Researcher: The target is a PhiE125 gp8 family phage protein from Sphingosinicellaceae: MTLSVAPAGEDRAPLAVTLNEVKAYLRIETSDEDALLAGLVRTATSLCEAFTGQVPIVEARAVSIPADGNWHRLAPTPLRRVTGTGGLTAAGEAAAVSPEEVDLQIDFSGDGWARCRPASGAATAALTVEAGLSADWNGLPEAVRQGIMRLAAHLYTHRDADGERGPPAAIAALWRPWRRVRLS

The starting design is a 91-residue minibinder: SVKIKVPKGKDFEVKVQDGEYYLLIQFFKDGRTGKAFLINDEIDTSIGRISPEERKEIIKALEKFVEELKKSDDPEKVFEKFRKYLRKFAR

Structure prediction before any mutation:
Amino acid sequence: MTLSVAPAGEDRAPLAVTLNEVKAYLRIETSDEDALLAGLVRTATSLCEAFTGQVPIVEARAVSIPADGNWHRLAPTPLRRVTGTGGLTAAGEAAAVSPEEVDLQIDFSGDGWARCRPASGAATAALTVEAGLSADWNGLPEAVRQGIMRLAAHLYTHRDADGERGPPAAIAALWRPWRRVRLS
Amino acid sequence: SVKIKVPKGKDFEVKVQDGEYYLLIQFFKDGRTGKAFLINDEIDTSIGRISPEERKEIIKALEKFVEELKKSDDPEKVFEKFRKYLRKFAR
């Protein structure tokens, strides 16, 4: 179980769909709602990640694994690299974990696996990783990008509706081939 | 106990995930609130307008929801209960 609270619109990954594209789709000619539209694209991107189990646009993510020498899967996928290492003792105090002490494997499906047993005796390795299907909108699979654009537009056109409507089935159909299913 | 720290003066979002169950709530400065659930492969979204008082009530309910998730062996039931609760704030 994870809980995240974050301000919107600060130092964030590039949008999965450009504002010009969303505005063209919605036939919006002004810039008055650019911040709202960007927020809706980011909402749609987060839902795409939740649905597919994959990060659409490359982002830095903080992950923790037990520093027990066993292999542990890193949740963000597809994994690109580990960019930072650190650790905590059992008491929760900072402990060193050097990059050389972390073994990393990325399997053919793009899942990352890491293990370490640091000399510092850290009980937990706190890693910073980068994961995502593409660095920007240009490299996203078209079905992923189209689903994000259409969901953002759907949220915009239904922003005043009394709604319990889910997104159109067409969006789920666009994303389903990209959905990762794990048996364990 | 769980406490949600609200970024002052900014649009912000709260994400809660437990396995295949996911909630995103996005709070806009203009009073709009986006809600999105993923439960059993179904995406359920809405966006509406809430008062500052309703926002505070939702934040407190989110804290309780996360606390309940920490204790529960049945996250689907906890997510569905919260989804039903939030309906009273949607238009």
């Amino acid at each position: 179980m994870t809980l995240s609270v974050a301000p919107a619109g600060e130092d964030r990954a590039p949008l999965a769909v450009t504002l010009n594209e969303v505005k063209a789709y919605l036939r919006i000619e002004t810039s008055d709602e650019d911040a709202l539209l960007a927020g809706l694209v980011r909402t749609a991107t987060s839902l795409c990640e939740a649905f597919t189990g994959q990060v659409p646009i490359v982002e830095a993510r903080a992950v923790s694994i037990p520093a027990d020498g066993n292999w542990h899967r890193l949740a963000p996928t597809p994994l690109r690299r580990v960019t930072g290492t650190g650790g905590l003792t059992a008491a929760g105090e900072a402990a060193a974990v050097s990059p050389e002490e972390v073994d990393l494997q990325i399997d053919f499906s793009g899942d990352g696996w890491a293990r370490c047993r640091p000399a510092s005796g850290a009980a937990t390795a706190a890693l910073t990783v980068e994961a995502g299907l593409s660095a920007d909108w240009n490299g996203l699979p078209e079905a992923v990008r189209q689903g994000i654009m259409r969901l953002a537009a759907h949220l915009y056109t239904h922003r005043d509706a009394d709604g319990e409507r889910g997104p159109p089935a067409a969006i789920a159909a666009l994303w389903r081939p990209w959905r990762r299913v794990r048996l364990s | 106990s769980v406490k949600i720290k609200v970024p002052k003066g900014k649009d912000f979002e709260v994400k809660v995930q437990d396995g295949e169950y996911y909630l995103l709530i996005q709070f806009f400065k203009d009073g709009r609130t986006g809600k999105a659930f993923l439960i059993n492969d179904e995406i359920d979204t809405s966006i509406g307008r809430i008062s500052p008082e309703e926002r505070k009530e939702i934040i407190k309910a989110l804290e309780k929801f996360v606390e309940e998730l920490k204790k529960s062996d049945d996250p689907e039931k906890v997510f569905e209960k919260f989804r039903k609760y939030l309906r009273k704030f949607a238009r």

How does it sit?

Modeller: Every structure and binding effect here is computed, not measured. The binder's first strand pairs backbone to backbone with target residues T2, S4 and A6. Its sheet covers target helix residues L36, T43, L47, A50 and F51, and its helix rests against target M1.

Researcher: Take Y22->F + Q26->D, on the binder's second strand. Y22 lies against target L47 and A50, and Q26 hydrogen-bonds to target T43. Which way does binding move?

Modeller: Predicted binding improves, making this the current lead. F22 adds target S46, and D26 keeps the hydrogen bond. Binder D41 gains a salt bridge to target R176, and binder I43 reaches target A172. Dropping the hydroxyl may suit the largely nonpolar patch, though neither substitution is isolated.

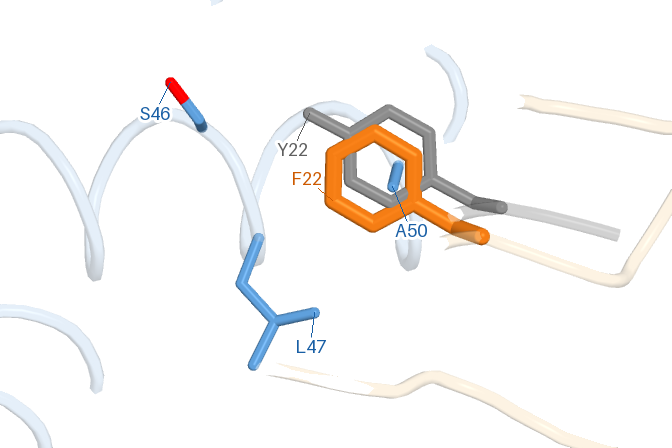
Y22->F beside target S46, L47 and A50, with the old side chain gray, the new one orange and target residues blue. Here and below, any dashes link polar atoms that lie close in one sampled model; the text follows the consensus of the predictions, so the two can differ.

Researcher: What does K15->Q + T45->R do? First-strand K15 pairs with target S4, and fourth-strand T45 touches target L155.

Modeller: It is predicted to loosen the interaction greatly, and no reliable pose emerges. Glutamine could keep the backbone pairing, so I suspect the long, charged arginine beside a leucine.

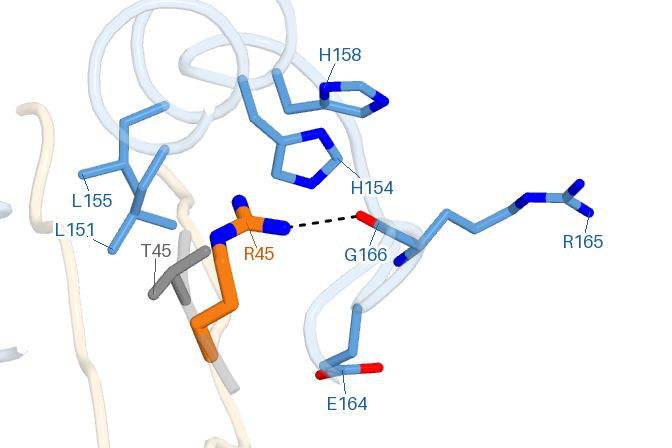
T45->R near target L151, H154, L155 and H158.

Researcher: Could F37->W + I43->Y weaken binding? Third-strand F37 grazes target L47, while fourth-strand I43 nestles among target L47, F51, P168, A172 and W175.

Modeller: Yes, severe weakening is expected, with no dependable placement. That hydrophobic pocket may not accommodate tyrosine's ring and hydroxyl, though the larger tryptophan could contribute.

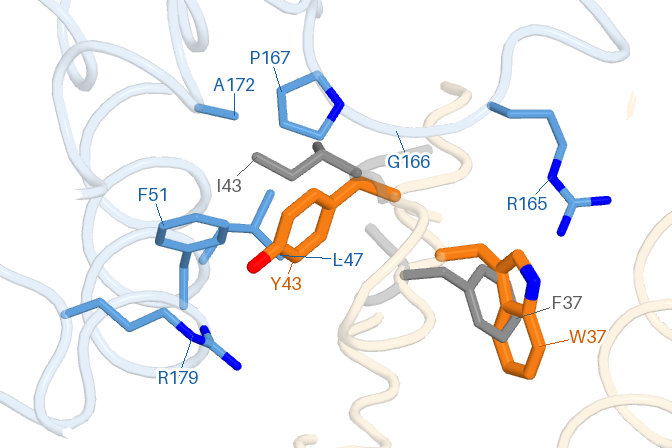
F37->W + I43->Y near target L47, F51 and A172.

Researcher: Where does V14->N take binding? This first-strand valine rests on target V5.

Modeller: Predicted binding deteriorates sharply, and the pose becomes uncertain. A polar amide probably cannot replace the nonpolar contact between the paired strands.

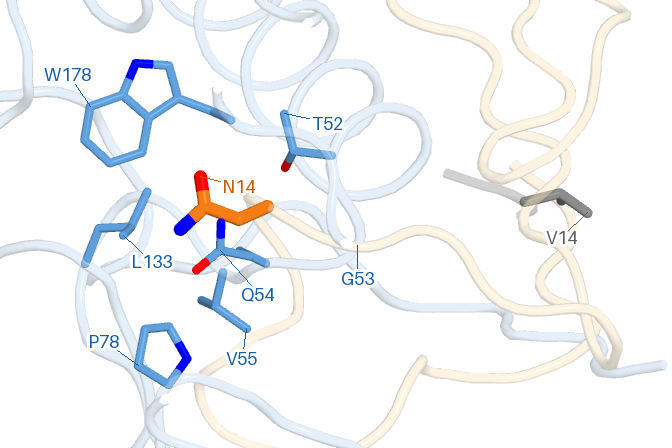
V14->N laid onto the current lead's pose, near target V55, P78 and W178.

Researcher: What about V16->M + S46->L? First-strand V16 brushes target M1, T2 and L3, and fourth-strand S46 brushes target L155.

Modeller: The modelled interaction loosens greatly, without a convincing pose. Such light contacts don't explain the loss, though larger side chains might cause crowding.

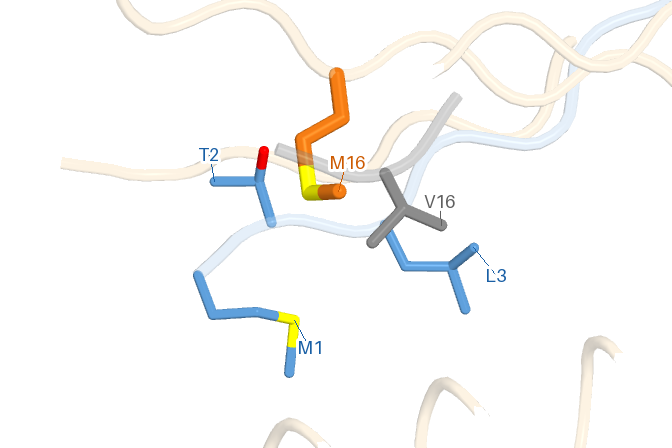
V16->M overlaid on the current lead's pose, beside target M1, T2 and L3.

Researcher: Binder N40 sits in a loop with no lasting target contact. Could N40->G weaken the interaction?

Modeller: Unlikely; it is predicted to strengthen it, and becomes the current lead. The G40 backbone hydrogen-bonds to target R179. Binder K15 gains a hydrogen bond to target S46, and binder A36 meets target L47. Glycine may permit a turn that other residues find strained.

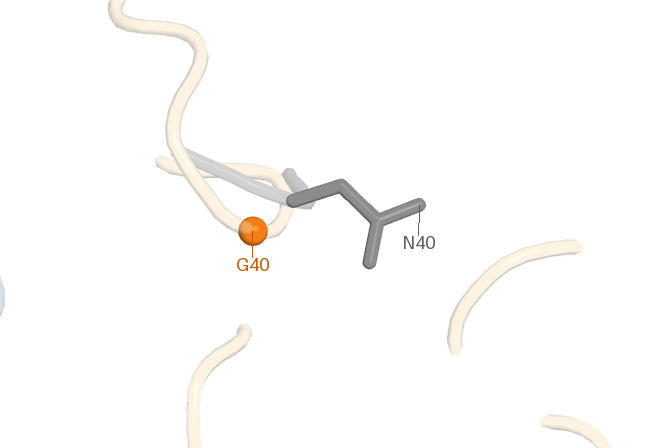
N40->G, with no target residue close enough to draw.

Researcher: The next step is F12->A + T45->A. First-strand F12 skims target V5 through A8, and T45 touches target L155. Which direction does binding take?

Modeller: Computed binding improves, and both substitutions carry forward. A45 keeps that contact and adds a backbone hydrogen bond to target H154. Binder I4 shifts from target V5 to L3, and binder P7 loses its packing against target P7. Alanine may let the fourth strand settle closer, but either substitution could be responsible.

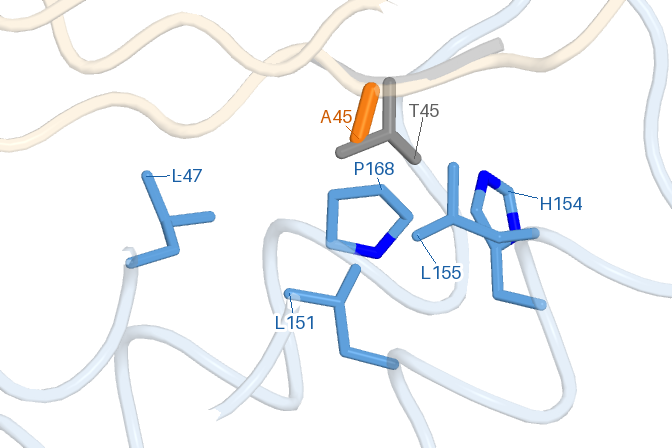
T45->A near target L151, H154 and L155.

Researcher: What does D26->N + A45->W do? D26 hydrogen-bonds to target T43, and A45 engages target H154 and L155.

Modeller: It loosens the predicted interaction considerably. N26 keeps its bond, while W45 touches target L40, T43 and L155 but loses the backbone bond. Binder F28 and I43 lose packing against target L40 and F51 respectively, and binder R32 loses its salt bridge to target E33. Tryptophan plausibly props the surfaces apart.

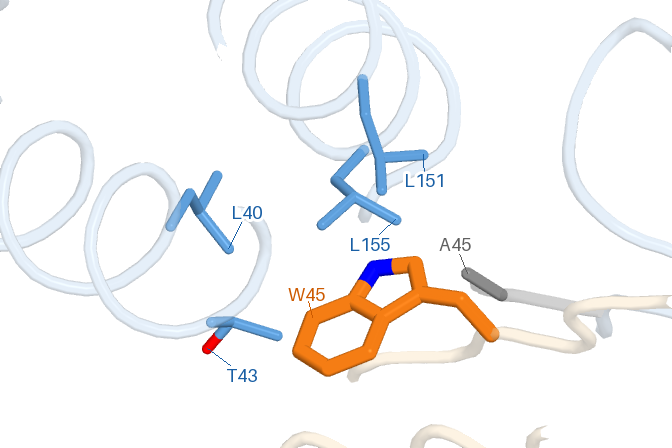
A45->W among target L40, T43, L151 and L155.

Researcher: Could I47->L cost affinity? This fourth-strand isoleucine only grazes target L40, L155 and H158 through D160.

Modeller: Unlikely; stronger binding is expected, and this becomes the current lead. The leucine settles against target L40 and L155. Moving the branch point outward probably fits those leucines better without adding bulk.

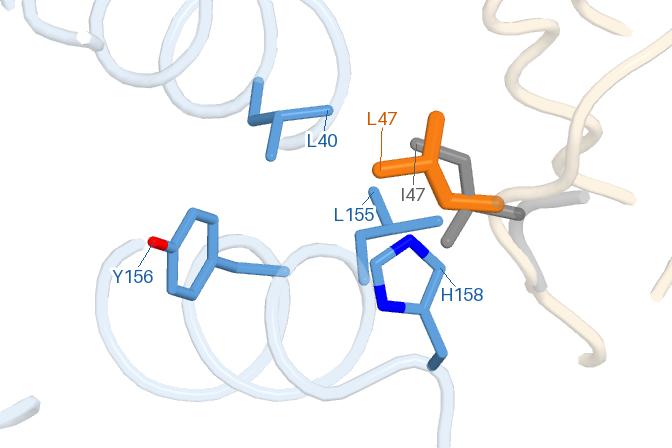
I47->L near target L40, L155, Y156 and H158.

Researcher: Third-strand R32 forms a salt bridge with target E33 and leans on target L36. How does binding change with R32->M?

Modeller: It deteriorates steeply in the prediction, leaving no trustworthy pose. Methionine can mimic arginine's nonpolar stem but not its charge, so the salt bridge probably matters.

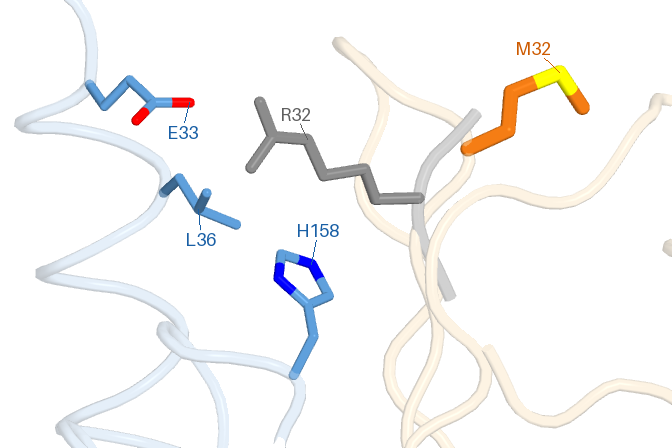
R32->M placed on the current lead's pose, near target E33, L36 and H158.

Researcher: What follows from D41->E + A45->G? Loop residue D41 pairs with target R176, and A45 holds target H154 and L155.

Modeller: A much looser interaction is predicted, with the placement unresolved. The longer acid may misalign the salt bridge, or glycine may sacrifice packing and strand rigidity.

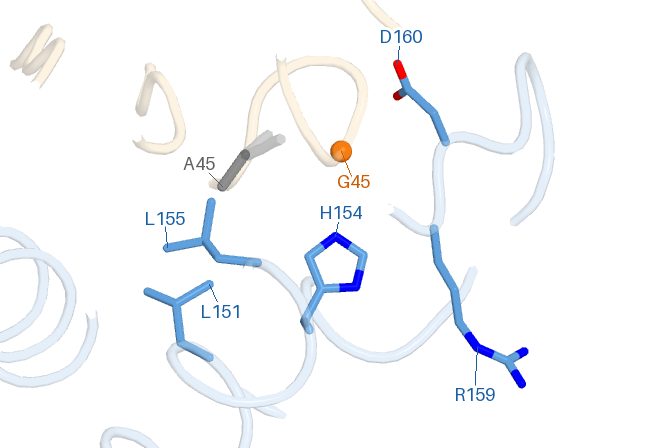
A45->G laid onto the current lead's pose, near target L151, H154 and L155.

Researcher: Might T33->L + G40->A weaken binding? Third-strand T33 has no consistent target contact, while the G40 backbone bonds to target R179.

Modeller: Yes, a large loss is expected, and no credible pose appears. Alanine might strain a turn that prefers glycine, but the leucine's effect cannot be separated.

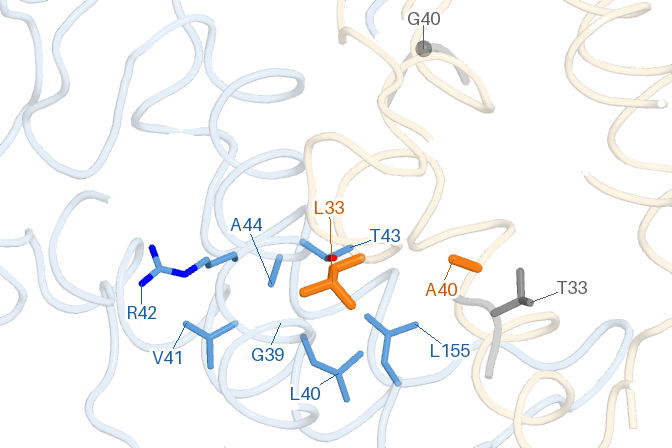
T33->L + G40->A overlaid on the current lead's pose, with target G39 through A44 and L155.

Researcher: Which way for A45->M + K70->L? A45 meets target H154 and L155, and K70, on the binder's helix, touches target M1.

Modeller: Predicted binding deteriorates greatly, with no settled pose. Crowding at binder position 45 would fit the arginine and tryptophan variants too, although each includes another substitution.

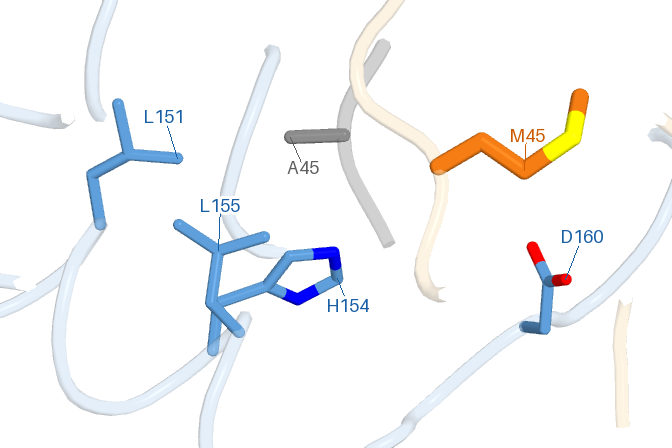
A45->M placed on the current lead's pose, near target L151, H154 and L155.

Researcher: What does P7->Y + L38->F do? Binder loop residue P7 brushes target V5 and P7, and third-strand L38 sits against target A50 and F51.

Modeller: The modelled interaction loosens greatly. Yet Y7 packs against target P7, F38 adds target L47, and binder D41 gains a salt bridge to target R179. The contacts don't explain this loss.

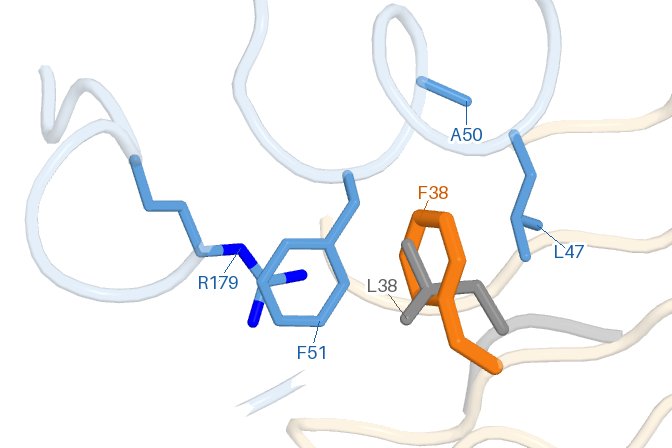
L38->F near target L47, A50, F51 and R179.

Researcher: Could A12->G + L38->E weaken the interaction? A12 lightly touches target A6 through A8, and L38 covers target A50 and F51.

Modeller: Yes, it is predicted to weaken drastically, without a reliable pose. Burying a charge against that nonpolar patch is probably costly, and glycine may destabilize the first strand.

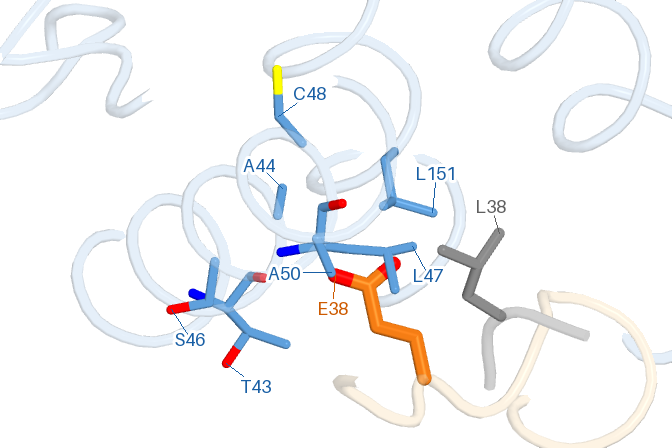
L38->E laid onto the current lead's pose, near target S46, L47 and A50.

Researcher: Which design comes out best overall?

Modeller: The one carrying F12->A + Y22->F + Q26->D + N40->G + T45->A + I47->L, predicted to bind far better than the start, with a confidently modelled interface: SVKIKVPKGKDAEVKVQDGEYFLLIDFFKDGRTGKAFLIGDEIDASLGRISPEERKEIIKALEKFVEELKKSDDPEKVFEKFRKYLRKFAR

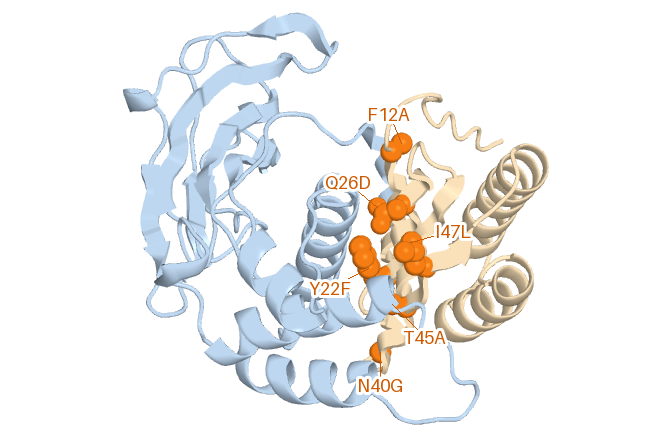
The whole final complex, with the target pale blue, the binder pale orange and side chains that differ from the start as orange spheres.

Researcher: What does this target want from a binder?

Modeller: The predictions favor a strand paired with target T2 through A8, with nonpolar binder V14 against target V5. They favor fitted hydrophobic side chains over the target's helices: binder F22, L38 and I43 around target L47, A50 and F51, and binder L47 against target L40 and L155. Binder R32 and D41 complement the charges of target E33 and R176, while binder D26 hydrogen-bonds to target T43. Glycine at binder position 40, and probably alanine at 45, suit backbone bonding to the target.

They argue against making binder position 14 polar or removing the charge at 32. Less certainly, since those substitutions come paired, they disfavor bulk at 45, tyrosine at 43, and an aromatic or acidic side chain at 38.